Reshaping a nanobody against a dehydratase

A lone proline, in a loop beside a run of strands, marks this site on a 3-hydroxyacyl-ACP dehydratase from unclassified Lentisphaerota. Every structure and ranking here is computed, so all statements about binding are predictions, untested by measurement.

Target, possibly a single domain: MSDSFLRNALRQRLRAIAIADDRRSGSLSITFDRAFPGFDGHFAEQSIVPGLCFIQLAVILAEEIRSQPTRLAEIIRLKSLKPIQPEESVNLALTRRNGRWQAVTTTPAGETVCQLLFTVKDA

Starting nanobody: QVQLQESGGGLVQAGGSLRLSCAASGSISDFPITGWYRQAPGKQRELLASIINFRLTNYADSVKDRFTISRDNAKNTVYLQINSLKPEDTAVYYCNSKTVDDDLTEYDYWGQGTQVTVSS

The two are predicted to dock like this:
């Protein structure tokens, strides 16, 4: 229920979704405007995008590549390297190999934001 | 293991165009991000353009109207088309490819660079 709310808020903000013809990779872009619900707090100038948003973005893109309902099964590894503030954008690249998914999230300037190795299952 | 080799640089008159190529040994489709940088004498290396996966592109504001990055997966090559060249575009141009292994260790691969010289 609250996952559906966050997931819908992320989906409304996606740009440039692209899936390779072999369905082994894809990418997307997103901008976290000030109205993004993940910024709920007393001090907007101190807000950052919650780390779980990057996990949800990766699962959303995996669902698009798989063309079937998809949910997270396991986070194998996660590195969070740079916080993202309101009005900032990120790009996410997702690659499938050896039964696993790797997501790399970067700023437009090429700085790594988040790296994720994970598995999914049918929802 | 990735090795990158740039080509396509040279001497060109102001207003001219060049197409730079970055050929990779190994599968470039496994890399999430490839970028083109340049470094002029006495200046720091600057990012010009990047391509994420096969078509999501980003450009520095200084070049977005004149430069175009693209990727040909069949040739394992990323291109930078550089148009309307000015003397201030004179620099060594480098490609970079970023890979992440299964331990989430990030590796940067750089080419040797290709010189672009723009005469007036």
């Amino acid at each position: 229920m609250s996952d559906s709310f966050l997931r819908n808020a992320l989906r409304q903000r996606l740009r440039a979704i692209a899936i390779a013809d072999d369905r082994r990779s894809g990418s997307l872009s997103i901008t976290f405007d000030r109205a993004f619900p993940g910024f709920d707090g007393h001090f907007a100038e101190q807000s950052i995008v919650p780390g779980l948003c990057f996990i949800q973005l990766a699962v959303i893109l995996a669902e698009e590549i798989r063309s079937q309902p998809t949910r997270l099964a396991e986070i194998i590894r996660l590195k969070s390297l740079k916080p993202i503030q309101p009005e900032e954008s990120v790009n996410l690249a997702l690659t499938r190999r050896n039964g696993r998914w790797q997501a790399v999230t970067t700023t437009p300037a090429g700085e790594t934001v988040c790296q994720l190795l994970f598995t999914v299952k049918d929802a | 293991q990735v090795q990158l080799q740039e080509s396509g640089g040279g001497l060109v008159q102001a207003g001219g165009s060049l197409r730079l190529s970055c050929a990779a040994s190994g599968s470039i489709s496994d890399f999430p991000i490839t970028g083109w940088y340049r470094q002029a004498p006495g200046k720091q290396r600057e990012l010009l353009a990047s391509i994420i996966n096969f078509r999501l592109t980003n450009y520095a504001d200084s070049v977005k109207d004149r430069f175009t990055i693209s990727r040909d997966n069949a040739k394992n090559t990323v291109y930078l088309q550089i148009n309307s060249l000015k003397p201030e575009d004179t620099a060594v141009y480098y490609c970079n490819s970023k890979t992440v292994d299964d331990d989430l260790t990030e590796y940067d691969y750089w080419g040797q660079g290709t010189q672009v010289t723009v005469s007036s």

Numbering is sequential along each chain, with no antibody scheme. Replacements are always in the binder, and a named residue is the target's unless tagged binder or CDR. Each mutant is compared with the parent, the highest-ranking design so far.

What does P32F/F54A/L56I do to the starting design?

Result: It ranks higher and becomes the parent. In CDR1, phenylalanine lies against Val104 and Thr106, where proline made only faint contact. In CDR2, alanine gives up the old ring's contacts with Ala18, Ile19 and Ala20, while isoleucine keeps Ala16, Ser27 and Leu28. Better hydrophobic cover may help, but the replacements share the credit.

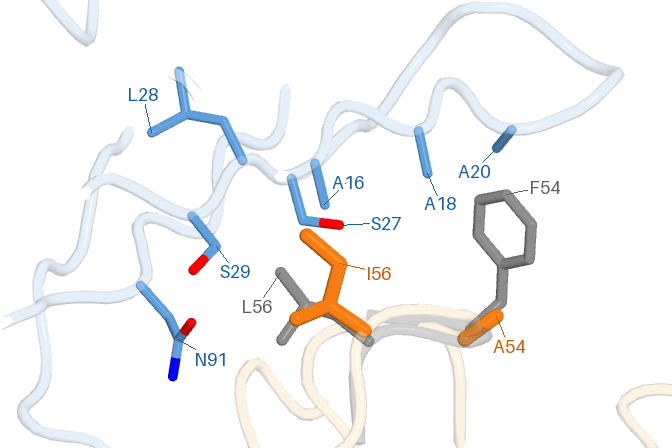
L56I and F54A near Ala16, Ala18 and Ser27, with old side chains gray, new ones orange and target residues blue. Here and below, any dashes link polar atoms that lie close in one sampled model; the text follows the consensus of the predictions, so the two can differ.

How does I52F fare in CDR2?

Result: The rank is about level, and the parent stays. Isoleucine touches Ser27, Asn91 and Ala93, the ring only Ala93, so extra bulk seems to buy nothing.

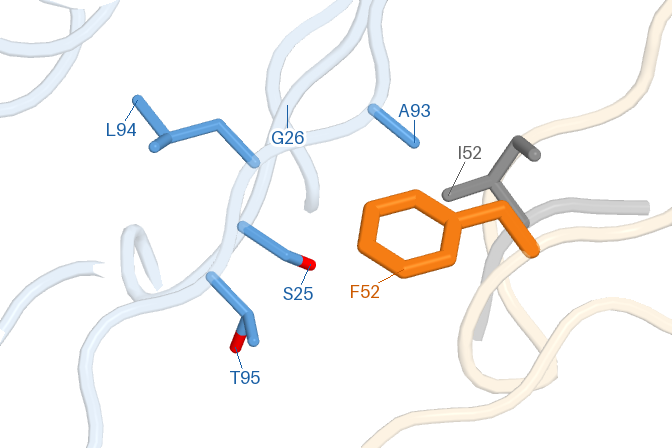
I52F near Gly26 and Ala93, with the old binder laid onto the new pose.

What happens with F32L in CDR1?

Result: This mutant ranks lower. Leucine loses Val104 and Thr106 and finds no lasting partner. Since the replacement comes alone, the broad ring probably suits this patch better.

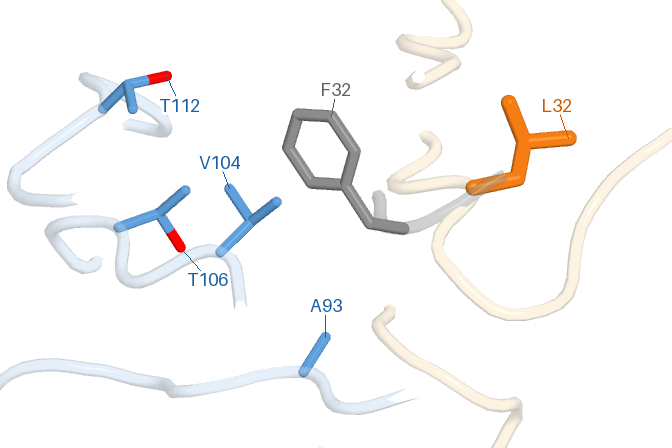
F32L beside Val104 and Thr106.

Where does N53L/D102Y/L104F land?

Result: It falls far below the parent. CDR2 Leu53 trades Ser27 for Ala93, and CDR3 Tyr102 rests on Arg97 without aspartate's backbone hydrogen bond to Arg77. CDR3 Phe104 loses leucine's hold on Leu78 and Lys79, and CDR3 Val100 loses its backbone bonds too. The bulkier loop may sit poorly against the strands.

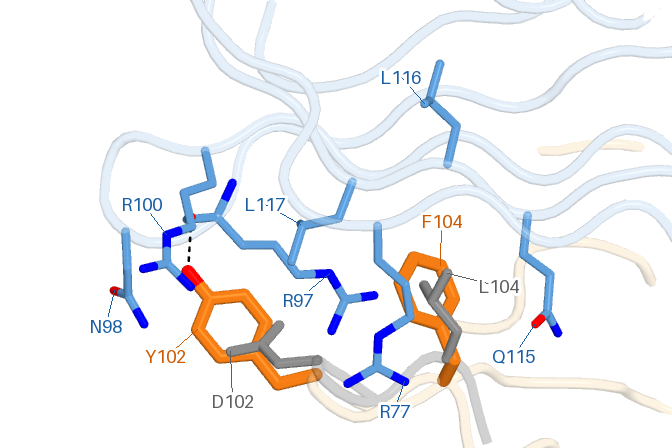
L104F and D102Y near Arg77, Arg97 and Leu117.

And N53I alone?

Result: It ranks higher and is carried forward. Asparagine merely leans on Ser27, whereas this CDR2 isoleucine covers Ser25 and Ala93 and makes a backbone hydrogen bond to Ser27. Binder Ala54 settles onto Ala18, Ile19 and Gly26. A branched, nonpolar side chain appears to seat the loop among these small residues.

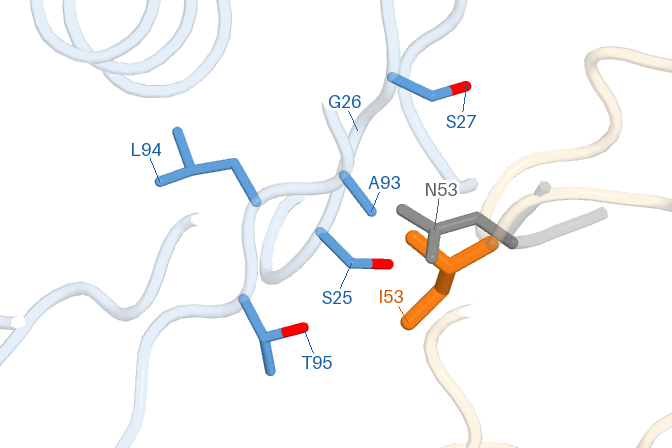
N53I among Ser25, Ser27 and Ala93.

What follows from I52T/R55G/D103G?

Result: The rank rises, giving a new parent. CDR2 Thr52 keeps Asn91 and turns isoleucine's simple contact with Ser27 into a hydrogen bond, while binder Ala54 takes over the backbone bond to that serine. The glycines replace a barely engaged CDR2 arginine and a CDR3 aspartate paired with Arg77. The new hydroxyl may contribute, though it is not tested alone.

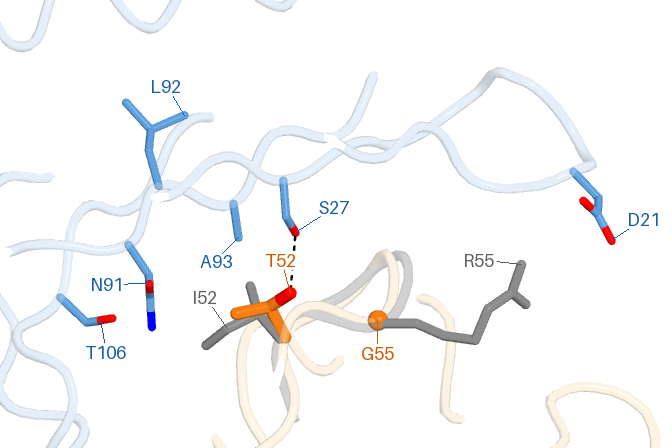
I52T and R55G near Ser27, Asn91 and Ala93.

How does T52N/N58L/L104Q compare?

Result: It ranks far lower. The pose shifts, and CDR2 loses its side-chain hydrogen bonds to Ser27 and Asn91. In CDR3, glutamine retains Arg77 but lets go of Leu78, Lys79 and Gln115. Any of these losses could matter.

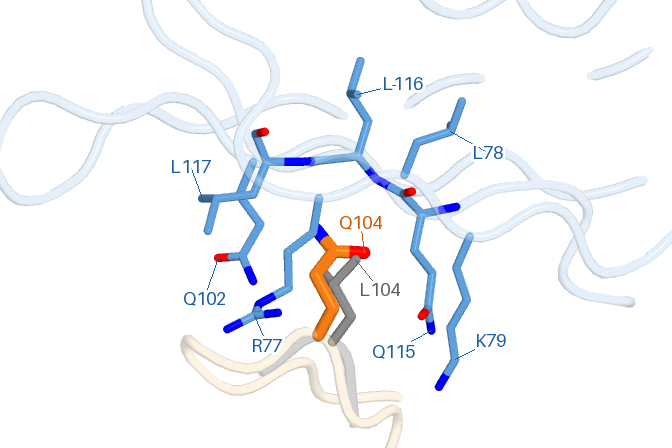
L104Q near Arg77, Lys79 and Leu117.

What does T52I/A54F, restoring the starting residues, do?

Result: The rank drops steeply. Both binder positions lose their hydrogen bonds to Ser27, and the ring lies on Ala20 and Ser25 instead of alanine's Ala18 and Gly26. Small side chains probably let CDR2 approach the strand more closely.

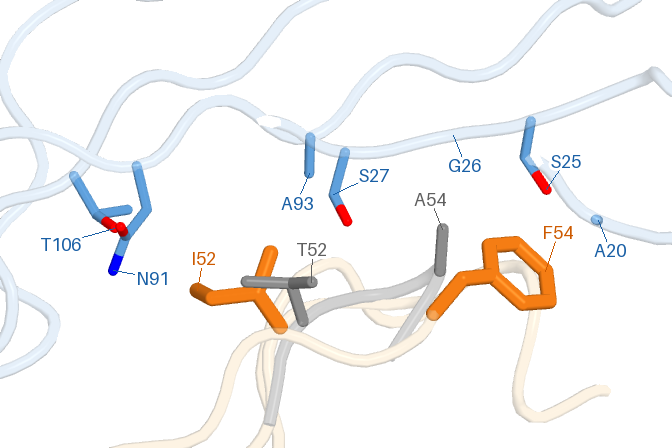
A54F and T52I near Ala20, Ser27 and Asn91.

What about S29P/I33L in CDR1?

Result: This pair ranks higher and joins the parent. Neither position has much contact before or after, so their own contacts do not explain it. Nearby binder Asp30 gains a salt bridge to Arg24 and touches Thr95, perhaps because proline restrains the loop.

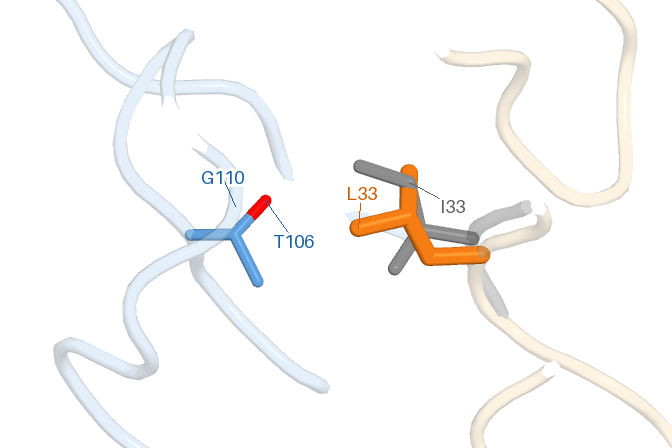
I33L near Thr106 and Gly110.

What is the effect of D30P?

Result: The rank hardly moves, and the parent is kept. CDR1 loses its salt bridges to Arg24 and Arg97, and proline only brushes Thr95 and Arg97. Those charge pairs seem dispensable, which cautions against crediting them for the previous gain.

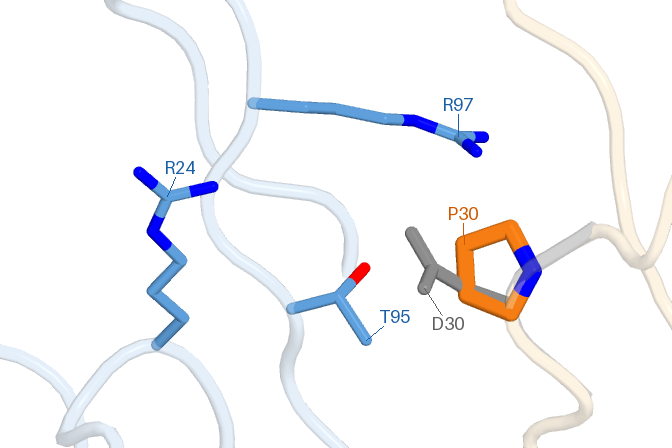
D30P beside Arg24, Thr95 and Arg97.

How does L33G/I53V/L104F rank?

Result: It comes out lower. CDR3 Phe104 adds Leu116, Leu117 and a backbone bond to Gln115, though it loses the one to Lys79. The shorter CDR2 Val53 no longer reaches Ala93 or Thr95, and CDR1 Gly33 has no steady partner. Wider contact in one place evidently need not improve the whole.

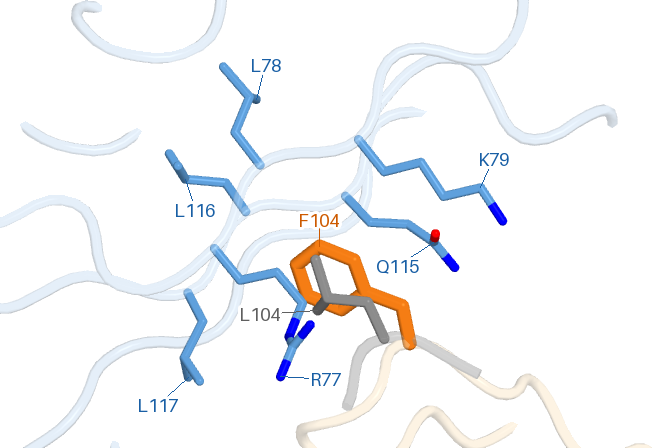
L104F among Arg77, Lys79, Gln115 and Leu116.

Where does I56H/L104I stand?

Result: It ranks much lower. CDR2 His56 adds hydrogen bonds to Ser27 and the Ala18 backbone, but binder Ala54 loses its own to Ser27. CDR3 Ile104 gives up Leu78, Gln115 and the backbone bond to Lys79, perhaps because it branches closer to the backbone than leucine.

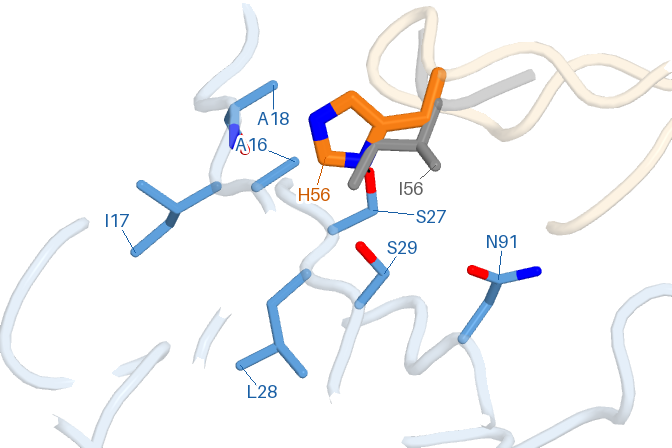
I56H near Ala16, Ala18 and Ser27.

What comes of F32L/S50G/N58S?

Result: The parent ranks higher than this mutant. CDR1 Leu32 now touches Ala93, Thr95 and Val104, but still misses Thr106. In CDR2, glycine removes a faint contact with Pro108, and serine seems too short to keep asparagine's hydrogen bond to Asn91. The cost cannot be apportioned.

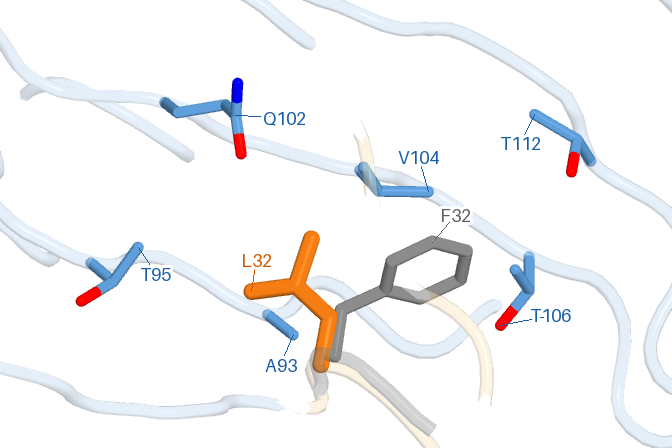
F32L near Ala93, Thr95 and Val104.

How does I56L/N58V/V100I do?

Result: It roughly ties, leaving the parent in place. CDR2 Leu56 swaps Ser29 for Ala18, and CDR2 Val58 keeps Pro108 without bonding to Asn91. CDR3 Ile100 keeps Val104 and trades Gln102 for Gln115. New nonpolar contacts may offset the lost hydrogen bonds.

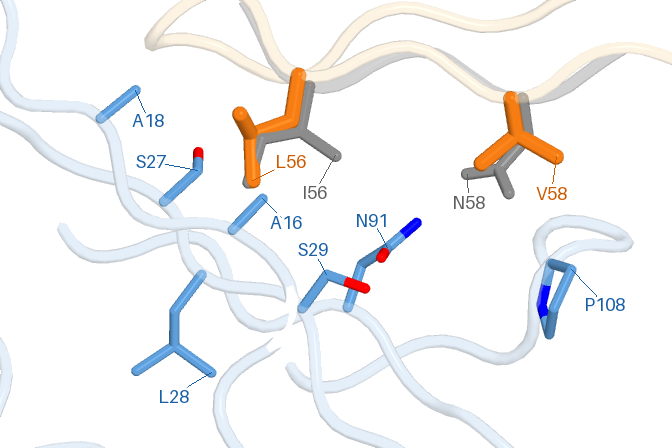
I56L and N58V near Ala18, Asn91 and Pro108.

What happens under F32V/T52Y/A54Q?

Result: The mutant ranks far lower. CDR1 Val32 retains only Val104. CDR2 Tyr52 and Gln54 form hydrogen bonds with Thr106 and Ser25, abandoning those to Ser27. Again, larger side chains at this pair of positions accompany a large fall.

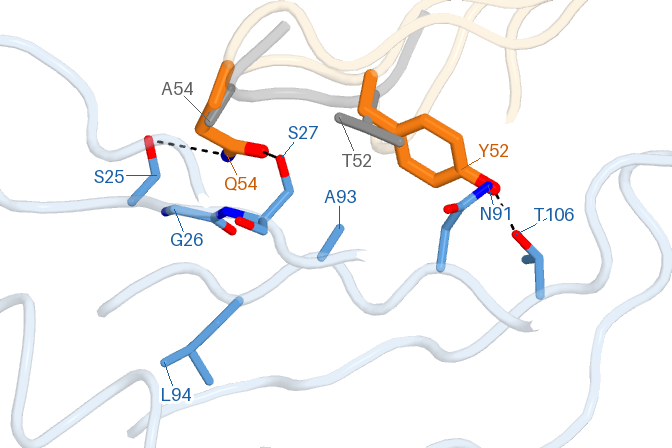
A54Q and T52Y near Ser25, Ser27 and Thr106.

What does F32L/V100P/D101E give?

Result: It ranks far beneath the parent. CDR1 Leu32 again misses Thr106, and both CDR3 replacements lose their backbone bonds to Gln102. Proline has no amide hydrogen to donate, and glutamate finds no stable contact, so CDR3 may be less well anchored.

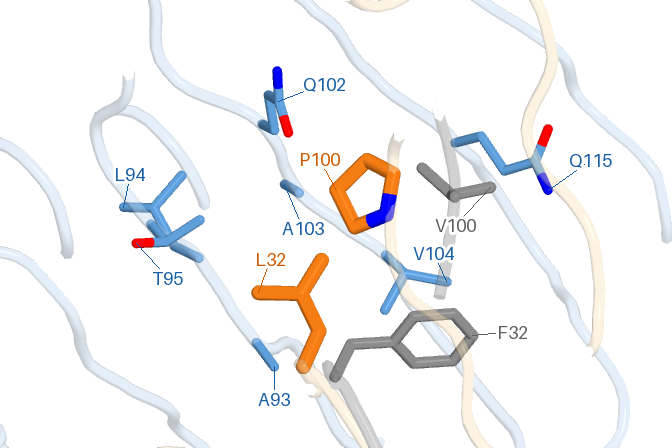
F32L and V100P near Thr95, Gln102 and Val104.

The best design overall carries S29P/P32F/I33L/I52T/N53I/F54A/R55G/L56I/D103G. It ranks far higher than the start, with a confidently predicted interface.

Final nanobody: QVQLQESGGGLVQAGGSLRLSCAASGSIPDFFLTGWYRQAPGKQRELLASITIAGITNYADSVKDRFTISRDNAKNTVYLQINSLKPEDTAVYYCNSKTVDDGLTEYDYWGQGTQVTVSS

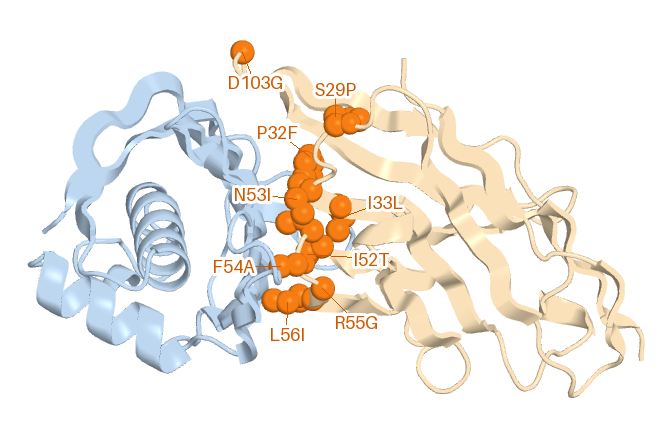
The final complex, with the target pale blue, the binder pale orange and side chains that differ from the start as orange spheres.

For this target, the predictions favor nonpolar cover of the strands, secured by hydrogen bonds. The clearest preferences, each tested alone, are binder Phe32 over Val104 and Thr106, and binder Ile53 over Ser25 and Ala93. Evidence from combined replacements supports small residues bonded to Ser27, namely binder Thr52 and Ala54, and an aliphatic side chain at binder position 56 against Ala16 and Leu28. It also supports CDR3 backbone bonds to Gln102 from positions 100 and 101, and CDR3 Leu104 along Arg77, Leu78 and Lys79.

The salt bridges of binder Asp30 appear optional, as does the hydrogen bond from binder Asn58 to Asn91. The predictions argue against shrinking binder Phe32, enlarging binder positions 52 and 54 together, or placing proline at binder position 100. Every mutant that replaces binder Leu104 also ranks lower, though each carries other changes.